The target was a bacterial 4-fold beta flower domain-containing protein.

Target sequence (residues unprefixed): MSQNQQRIIPLYASNGEAEAFLVFPYLFNRGGEWIGWVTPKRDVYSVMGNYVGYLTDDKRITRKRSEDELKPRLQPPSKPGKIATPASIPLAPLMGDLPHSLVDVLLDEPDRLHTVDSGELREDMD

Starting antibody Fv (heavy chain H: and light chain L:, each numbered sequentially): VH: QVQLVQSGAEVKKPGASVKVSCKGSGYTFTTHDIHWVRQAPGQRLEWIGEIAPARGLTKYNQKFKGRVTLTVDISASTAYMELSSLRSEDTAVYYCARESLIEPYFVIDIWGQGTLVTVSS VL: DVVMTQSPLSLPVTPGEPASISCRSSQSLLVPGGTNFLNWYLQKPGQSPQLLIYGAKNRFSGVPDRFSGSGSGTDFTLKISRVEAEDVGVYYCMQDLFYPLTFGQGTKVEIK

Computed backbone of the complex, before any changes:
Amino acid sequence: MSQNQQRIIPLYASNGEAEAFLVFPYLFNRGGEWIGWVTPKRDVYSVMGNYVGYLTDDKRITRKRSEDELKPRLQPPSKPGKIATPASIPLAPLMGDLPHSLVDVLLDEPDRLHTVDSGELREDMD
Amino acid sequence: QVQLVQSGAEVKKPGASVKVSCKGSGYTFTTHDIHWVRQAPGQRLEWIGEIAPARGLTKYNQKFKGRVTLTVDISASTAYMELSSLRSEDTAVYYCARESLIEPYFVIDIWGQGTLVTVSS
Amino acid sequence: DVVMTQSPLSLPVTPGEPASISCRSSQSLLVPGGTNFLNWYLQKPGQSPQLLIYGAKNRFSGVPDRFSGSGSGTDFTLKISRVEAEDVGVYYCMQDLFYPLTFGQGTKVEIK
Repeated sequence: MSQNQQRIIPLYASNGEAEAFLVFPYLFNRGGEWIGWVTPKRDVYSVMGNYVGYLTDDKRITRKRSEDELKPRLQPPSKPGKIATPASIPLAPLMGDLPHSLVDVLLDEPDRLHTVDSGELREDMD
Repeated sequence: QVQLVQSGAEVKKPGASVKVSCKGSGYTFTTHDIHWVRQAPGQRLEWIGEIAPARGLTKYNQKFKGRVTLTVDISASTAYMELSSLRSEDTAVYYCARESLIEPYFVIDIWGQGTLVTVSS
Repeated sequence: DVVMTQSPLSLPVTPGEPASISCRSSQSLLVPGGTNFLNWYLQKPGQSPQLLIYGAKNRFSGVPDRFSGSGSGTDFTLKISRVEAEDVGVYYCMQDLFYPLTFGQGTKVEIK
């Protein structure tokens, strides 16, 4: 068995909080639970295969505010096991402002990335 | 043009500490992690650790057992590596290197020129 | 640690001839979705390393098309279709999937 920890890359909301963790290709929440995944083209999908947004160079997840960008659902990968996240996550410095045309998914639409169980249980939530 | 410029060569005695600087230019310093790698004479490249510049989130190679400290000075666009309790085995060229997102990989793409640290009595 | 093993360690070549370097990892570098976390670097004499290939097979910007990477999982190959004098130096494979990041021993390519 592997004795080595796979790399964990924190992803940030614009307020500087590390809100997700990338262990290719999987995204995890702060509790180490699977909430989404990344394609080779930087597209971000939920655990249900719904398009969420795009991974930026400065490690944010953004989505165009316009509804012109429609992407079909994709079949998600097999569910990974939980991970241990870093115990202490320092705040990022001030992130640069996003253009108005972009949404900060982790800050403004965090529910687009959710666990499998939470998604099924939250079908009647906003 | 993207550059990482390191501080000059150092000669140290066993038991001392060394602090190597790495100034980044030509890019937004805070959006790219900085890695440190060394190469002892006749040896392979050896990863020391990484620092996410955002708030100094670090990951270290356990081989160094707390002898290494990575820090950043965002206002100066400079990363630092401090290695303490130096031994003769720590004689090496020390490199800083930038990590960049090249879909979907975060890949070390640009290296500093290297800093020779010599540990001798 | 993931052990990276290169072969050969020394590779004398005649200009214009092909060269091939093997890299083997002690653990699979392939993640779900088909991405391999294996990179190739060249350290020319007196210089710091420079990126050639990332993700096993993708050429970095500005790298000539005579360089190609292949392989998956645990076995990887770097090929130079026609070696030029400027290609001399030490070639390293490196994995960046697992902590600590680890490098192969290096393959010294030199003109004979």

Every structure here was predicted, and every binding outcome was inferred from those structures rather than measured.

The first round made L:p.Leu97Thr in CDR-L3, a substitution expected to hurt binding severely. In the starting design, the leucine side chain lay against target Gln6 while its backbone hydrogen-bonded to that of Arg7. The threonine variant could not be placed reliably on the target, so its contacts were unknown. A shorter, polar side chain that branches close to the backbone may have supported this pairing poorly. The starting design remained the running best.

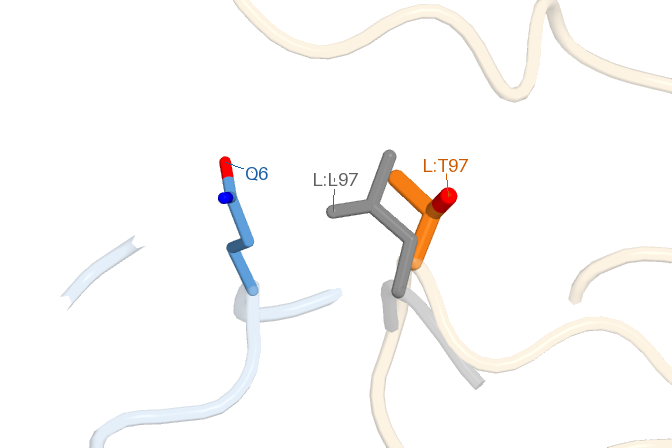
L:p.Leu97Thr is laid onto the earlier design's pose, with the old side chain in gray, the new one in orange and target Gln6 in blue. These views use one predicted model apiece and draw its polar contacts as dashes; the discussion ignores those that don't recur across predictions.

Round two, H:p.Phe106Ala in CDR-H3, was also expected to hurt badly. The phenylalanine had rested against target Ile9, Phe24, Leu55 and Lys59, a largely hydrophobic patch. With alanine, no dependable bound arrangement emerged. A methyl group covers little of the space of an aromatic ring, so lost packing was the likely cause.

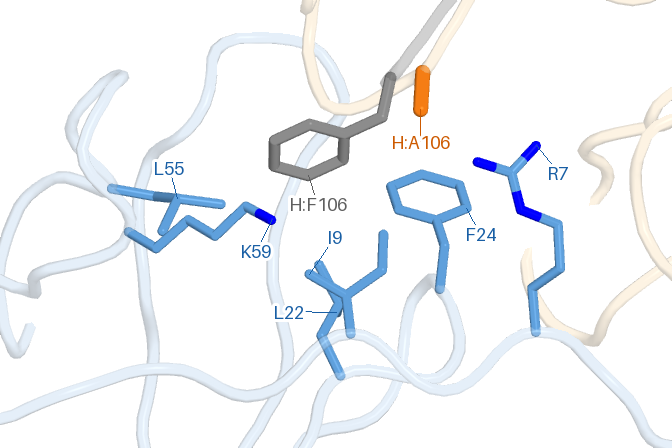
H:p.Phe106Ala is shown among target Arg7, Ile9, Leu22, Phe24, Leu55 and Lys59.

In round three, H:p.Pro104Ser, in the same loop, was expected to help greatly. Serine kept proline's packing against target Phe24 and Pro40 and added hydrogen bonds to the backbone of Thr39, Pro40 and Arg42, including a main-chain pairing with Pro40. Proline has neither a hydroxyl nor a backbone NH to donate, which plausibly explained the gain. Nearby, H:Glu103 traded contact with target Lys41 for a backbone hydrogen bond to Arg42, and H:Phe106 lost touch with target Leu55. This variant became the running best.

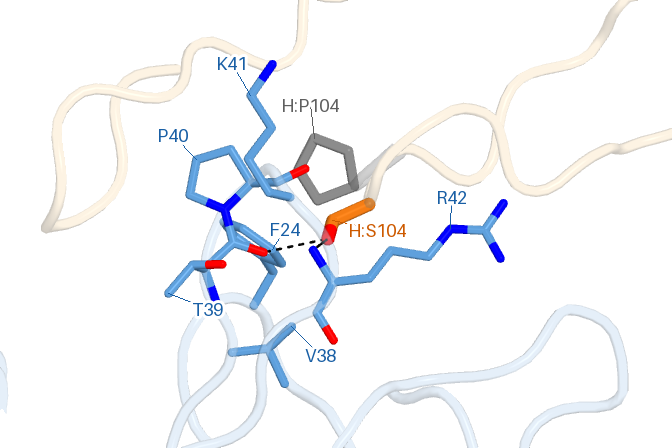
H:p.Pro104Ser appears with target Phe24 and the stretch from Val38 to Arg42.

Round four introduced L:p.Phe98Asp in CDR-L3, which was expected to hurt a great deal. The ring had lain along target Asn4, Gln5 and Gln6, whereas aspartate reached only Gln5. Even polar residues offer surface for packing, and a broad ring probably covered this stretch better than a small carboxylate that is costly to remove from water.

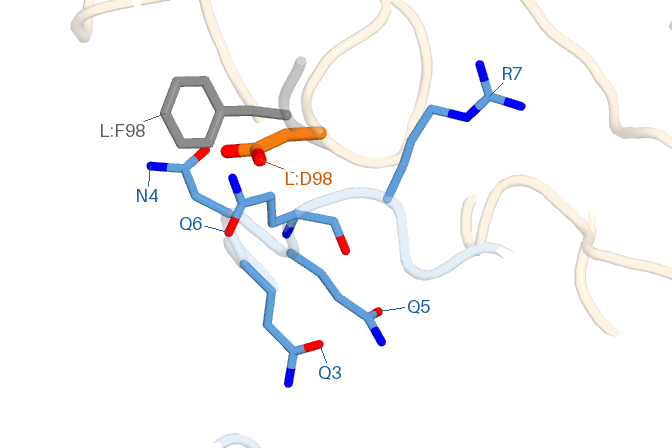
L:p.Phe98Asp is drawn beside the target segment from Gln3 to Arg7.

The substitution in round five, L:p.Leu97Phe, was expected to hurt. Like leucine, phenylalanine touched target Gln6 and paired with the Arg7 backbone. Elsewhere, H:Tyr105 gained contact with target Phe24, and L:Val31 and L:Pro32 made new interactions with Tyr26. However, the backbone hydrogen bonds of H:Glu103 with Arg42 and H:Ser104 with Pro40 disappeared, as did the bond from L:Gln27 to Asn4. The bulkier ring may have shifted the whole fit. Together with the threonine result, this suggested a site matched to leucine's size and shape.

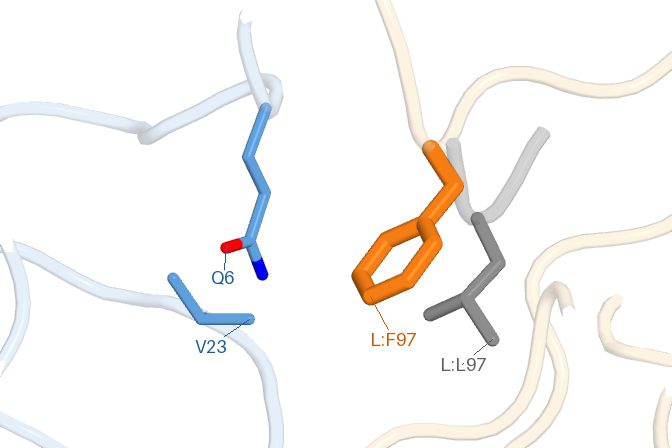
L:p.Leu97Phe is shown with target Gln6 and Val23.

Round six brought L:p.Gln27His in CDR-L1 and was expected to make little difference. Glutamine had hydrogen-bonded to target Asn4, which histidine only grazed. That bond apparently contributed little, perhaps because water could satisfy the same groups. The running best kept glutamine.

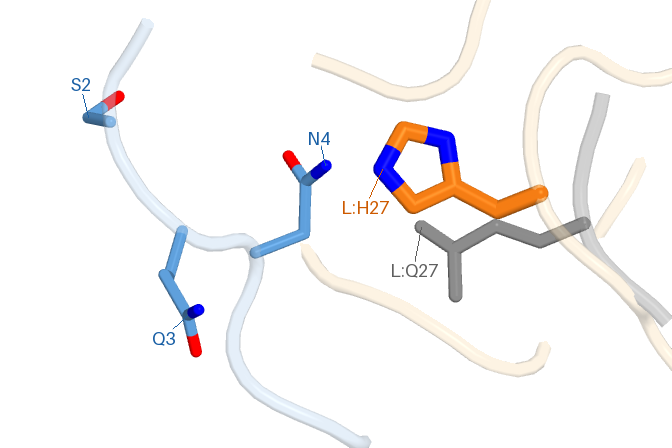
L:p.Gln27His appears next to target Ser2, Gln3 and Asn4.

In round seven, H:p.Arg55Asp reversed a charge in CDR-H2 and was expected neither to help nor to hurt. Arginine leaned on target Tyr12 in the running best. Aspartate hydrogen-bonded to that tyrosine and packed against it, Pro90 and Ala92, while H:Ser104 lost its bond to the Arg42 backbone. Gains and losses may have cancelled, and the sign of the charge seemed unimportant. Aspartate was not carried forward.

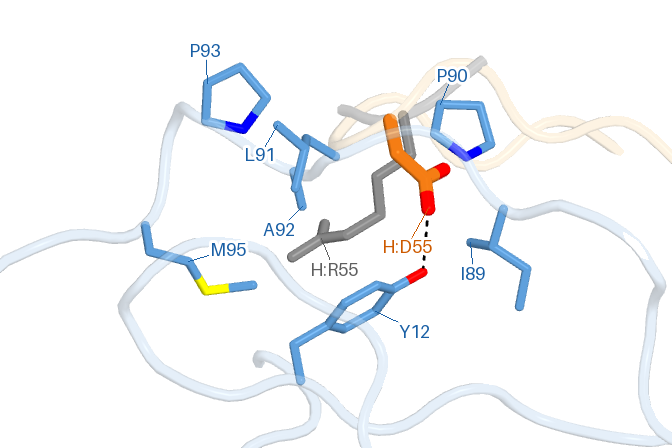
H:p.Arg55Asp is drawn with target Tyr12, Ile89 through Pro93, and Met95.

Round eight made H:p.Glu99Asp in CDR-H3, and this was expected to hurt sharply. Both acids formed a salt bridge with target Arg7, so the contacts did not explain the result. Aspartate is one methylene shorter and may have reached the arginine with poorer geometry. A substitution that looks conservative can thus carry a large predicted cost.

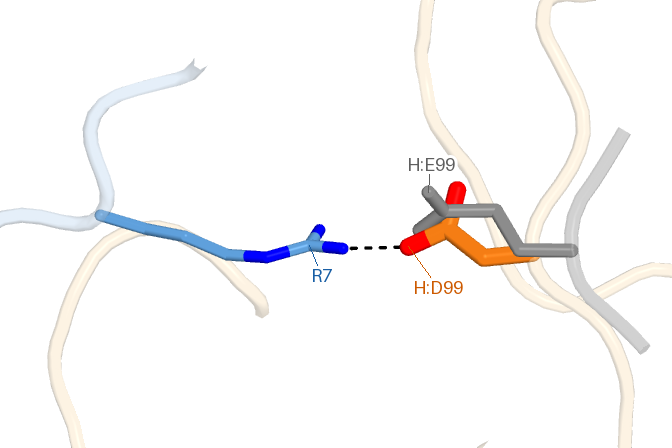
H:p.Glu99Asp is shown with target Arg7.

With H:p.Leu57Val in CDR-H2, round nine was expected to hurt binding. Leucine had nestled against target Pro10 and Ile89, but valine merely brushed Pro90, and L:Phe98 also lost contact with Gln5. Both side chains are hydrophobic, so the likely difference was the reach needed to bridge these separate parts of the target chain.

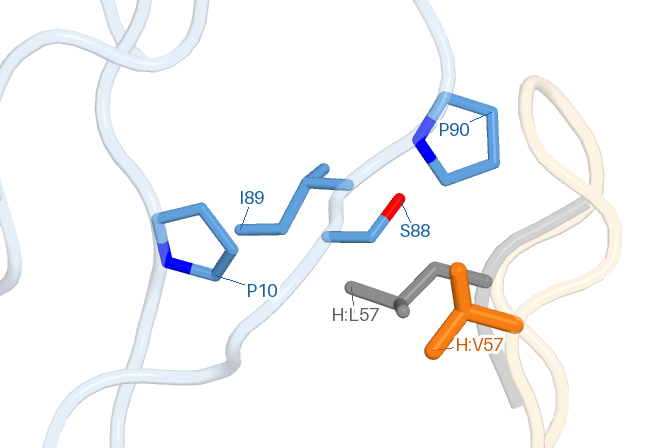
H:p.Leu57Val appears among target Pro10, Ser88, Ile89 and Pro90.

Round ten placed L:p.Tyr99Asp in CDR-L3, where it too was expected to hurt. The backbone pairing with target Gln5 and the packing against Arg7 persisted, but the new acid made no salt bridge to that arginine. H:Lys59 lost its hydrogen bond to Gln5, and target Phe24 lost contact with H:Ser104 and L:Thr35 while gaining H:Phe106. The tyrosine ring may have held the surrounding interface in place.

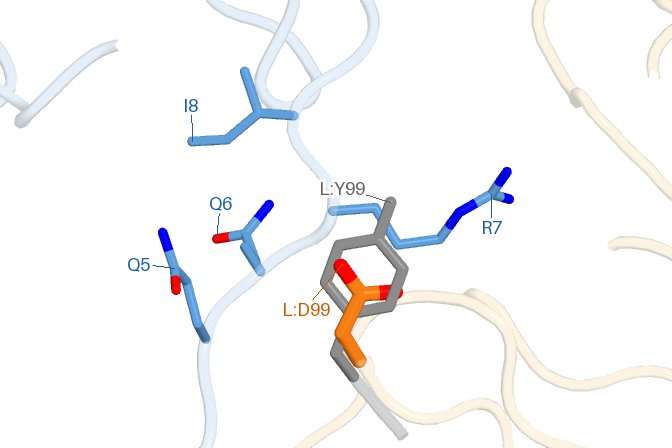
L:p.Tyr99Asp is drawn alongside target Gln5, Gln6, Arg7 and Ile8.

In round eleven came H:p.Arg55Ala, which was expected to help. Alanine gave up arginine's contact with target Tyr12 and settled against Pro90 and Ala92. Aspartate had touched those loop residues too without a net benefit, so contact alone was not enough. A small, uncharged side chain probably suited this nonpolar surface because it could approach without burying a charge. Alanine joined H:Ser104 in the new running best.

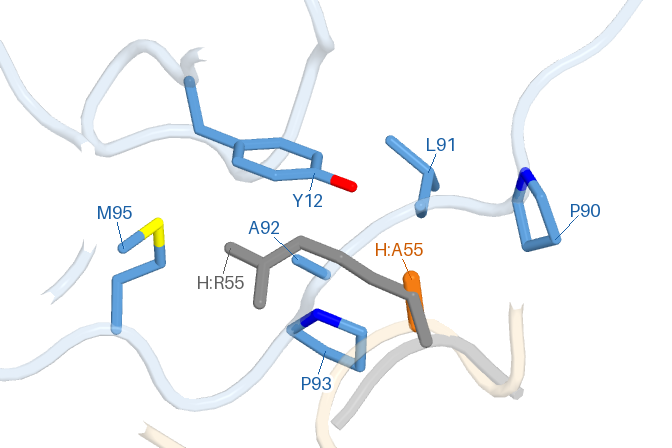
H:p.Arg55Ala is shown with target Tyr12, Pro90 through Pro93, and Met95.

Round twelve removed a CDR-H3 side chain with H:p.Glu103Gly, a change expected to hurt. The backbone hydrogen bond to target Arg42 survived, but neighboring H:Ser104 lost its own bond to Arg42 and its contact with Phe24, and H:Phe106 exchanged target Leu22 for Phe24. Glycine allows much more backbone freedom and may have loosened the loop that presented these residues.

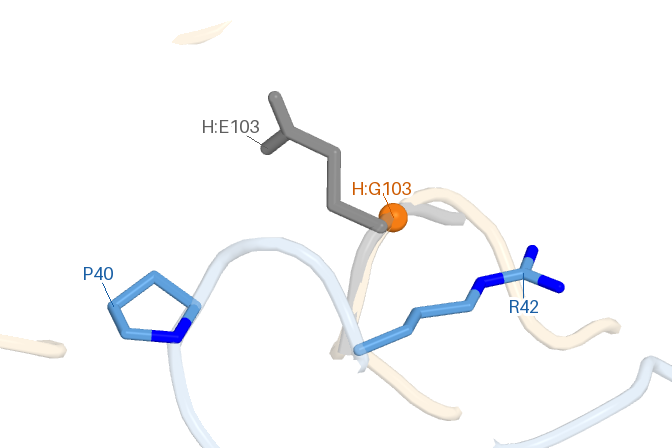
H:p.Glu103Gly appears beside target Pro40 and Arg42.

H:p.Ser104Pro restored the starting residue in round thirteen and was expected to hurt. Proline retained only the packing against target Pro40, losing Phe24 and all of serine's hydrogen bonds. H:Glu103 again touched Lys41 instead of bonding to Arg42. This mirrored round three and supported the inference that hydrogen bonding to the target backbone made serine preferable.

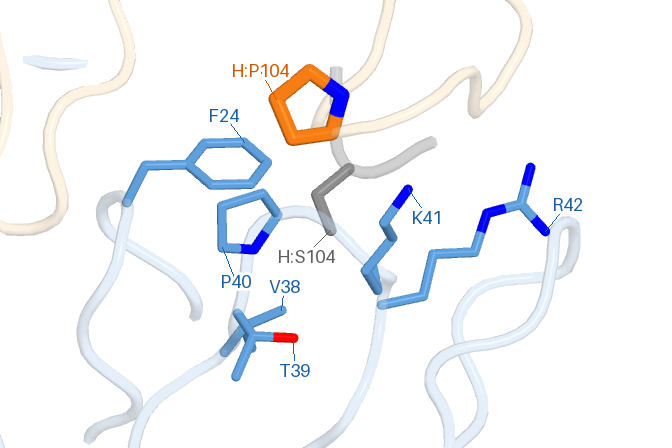
H:p.Ser104Pro is drawn with target Phe24 and Val38 through Arg42.

Round fourteen, H:p.Phe106Asp, was expected to hurt severely. In the running best, the ring touched target Ile9, Leu22 and Lys59, and aspartate replaced that packing with a salt bridge to Lys59. In CDR-H2, H:Ala54 gained target Pro93, but H:Ala55 lost Pro90 and H:Leu57 lost Pro10 and Pro90. As with alanine in round two, the missing hydrophobic bulk was the probable cause, and a charge pair did not appear to make up for it.

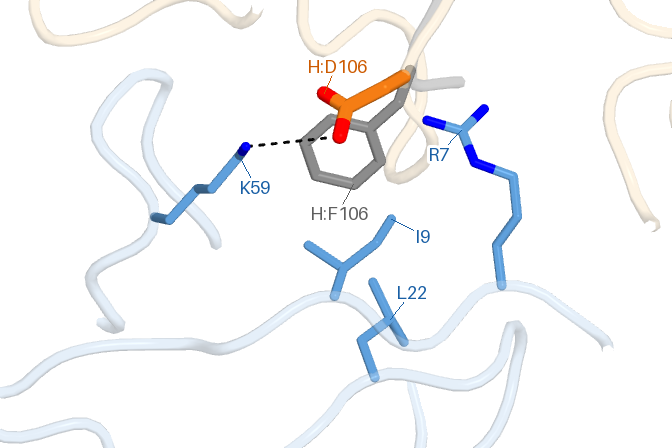
H:p.Phe106Asp is shown among target Arg7, Ile9, Leu22 and Lys59.

For H:p.Ala54Pro in CDR-H2, tried in round fifteen, no appreciable change was expected. Alanine had only skimmed target Leu91, Ala92 and Pro93, while proline sat more fully against Ala92 and Pro93. The added contact seemed to be worth little, and the running best kept alanine.

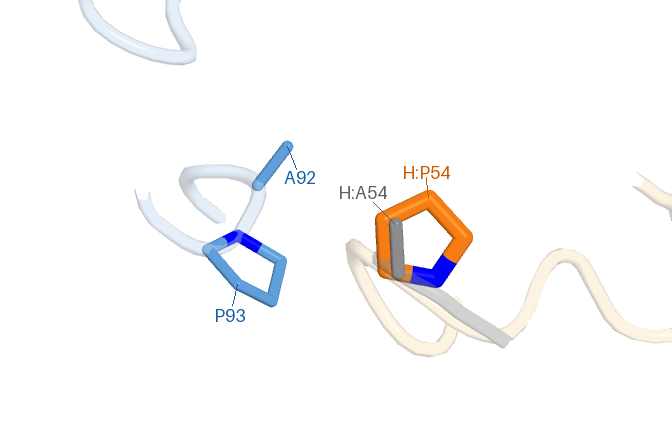
H:p.Ala54Pro appears next to target Ala92 and Pro93.

Round sixteen made H:p.Ala55Leu, which was expected to hurt greatly. Leucine kept target Pro90 but touched Tyr12 in place of Ala92. Farther away, H:Phe106 switched from target Leu22 to Phe24, and L:Thr35 lost Phe24. Hydrophobicity alone therefore did not account for alanine's advantage. Branched leucine may have fitted awkwardly where flexible arginine could bend aside and shorter aspartate could hydrogen-bond.

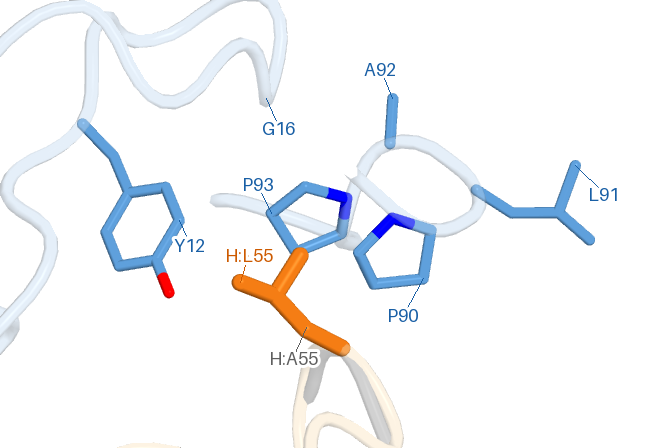
H:p.Ala55Leu is drawn with target Tyr12, Gly16 and Pro90 through Pro93.

The best design overall carried H:p.Pro104Ser and H:p.Arg55Ala. Together they were expected to help greatly relative to the start, and the interface was predicted with confidence.

Final sequence: VH: QVQLVQSGAEVKKPGASVKVSCKGSGYTFTTHDIHWVRQAPGQRLEWIGEIAPAAGLTKYNQKFKGRVTLTVDISASTAYMELSSLRSEDTAVYYCARESLIESYFVIDIWGQGTLVTVSS VL: DVVMTQSPLSLPVTPGEPASISCRSSQSLLVPGGTNFLNWYLQKPGQSPQLLIYGAKNRFSGVPDRFSGSGSGTDFTLKISRVEAEDVGVYYCMQDLFYPLTFGQGTKVEIK

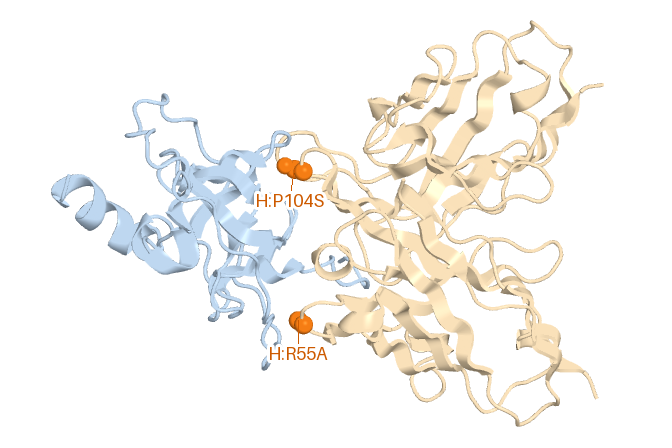
The whole final complex is shown with the target in pale blue, the binder in pale orange and the side chains of H:Ala55 and H:Ser104 as orange spheres.

The predictions favored a binder that paired with the target's backbone and supported that pairing with well-fitted side chains. Along target Asn4 to Arg7, this meant a medium-sized aliphatic residue at L:Leu97, aromatic rings at L:Phe98 and L:Tyr99, and the longer acid at H:Glu99, which shared Arg7 with H:Glu50. Along target Thr39 to Arg42, it meant a small hydrogen-bond donor at H:Ser104, with glutamate preferred to glycine just before it. The nonpolar patches favored a ring at H:Phe106, the reach of H:Leu57 and the small methyl group of H:Ala55. The salt bridge from H:Asp33 to target Lys59 and the CDR-L1 packing over Phe24 to Tyr26 were also present, though the residues making them were never varied.

L:Gln27 and H:Ala54 each tolerated the replacement tried. Elsewhere, the predictions argued against swapping interface rings for aspartate, shortening H:Glu99, H:Leu57 or H:Phe106, resizing L:Leu97, returning H:Ser104 to proline, or putting branched bulk in place of H:Ala55.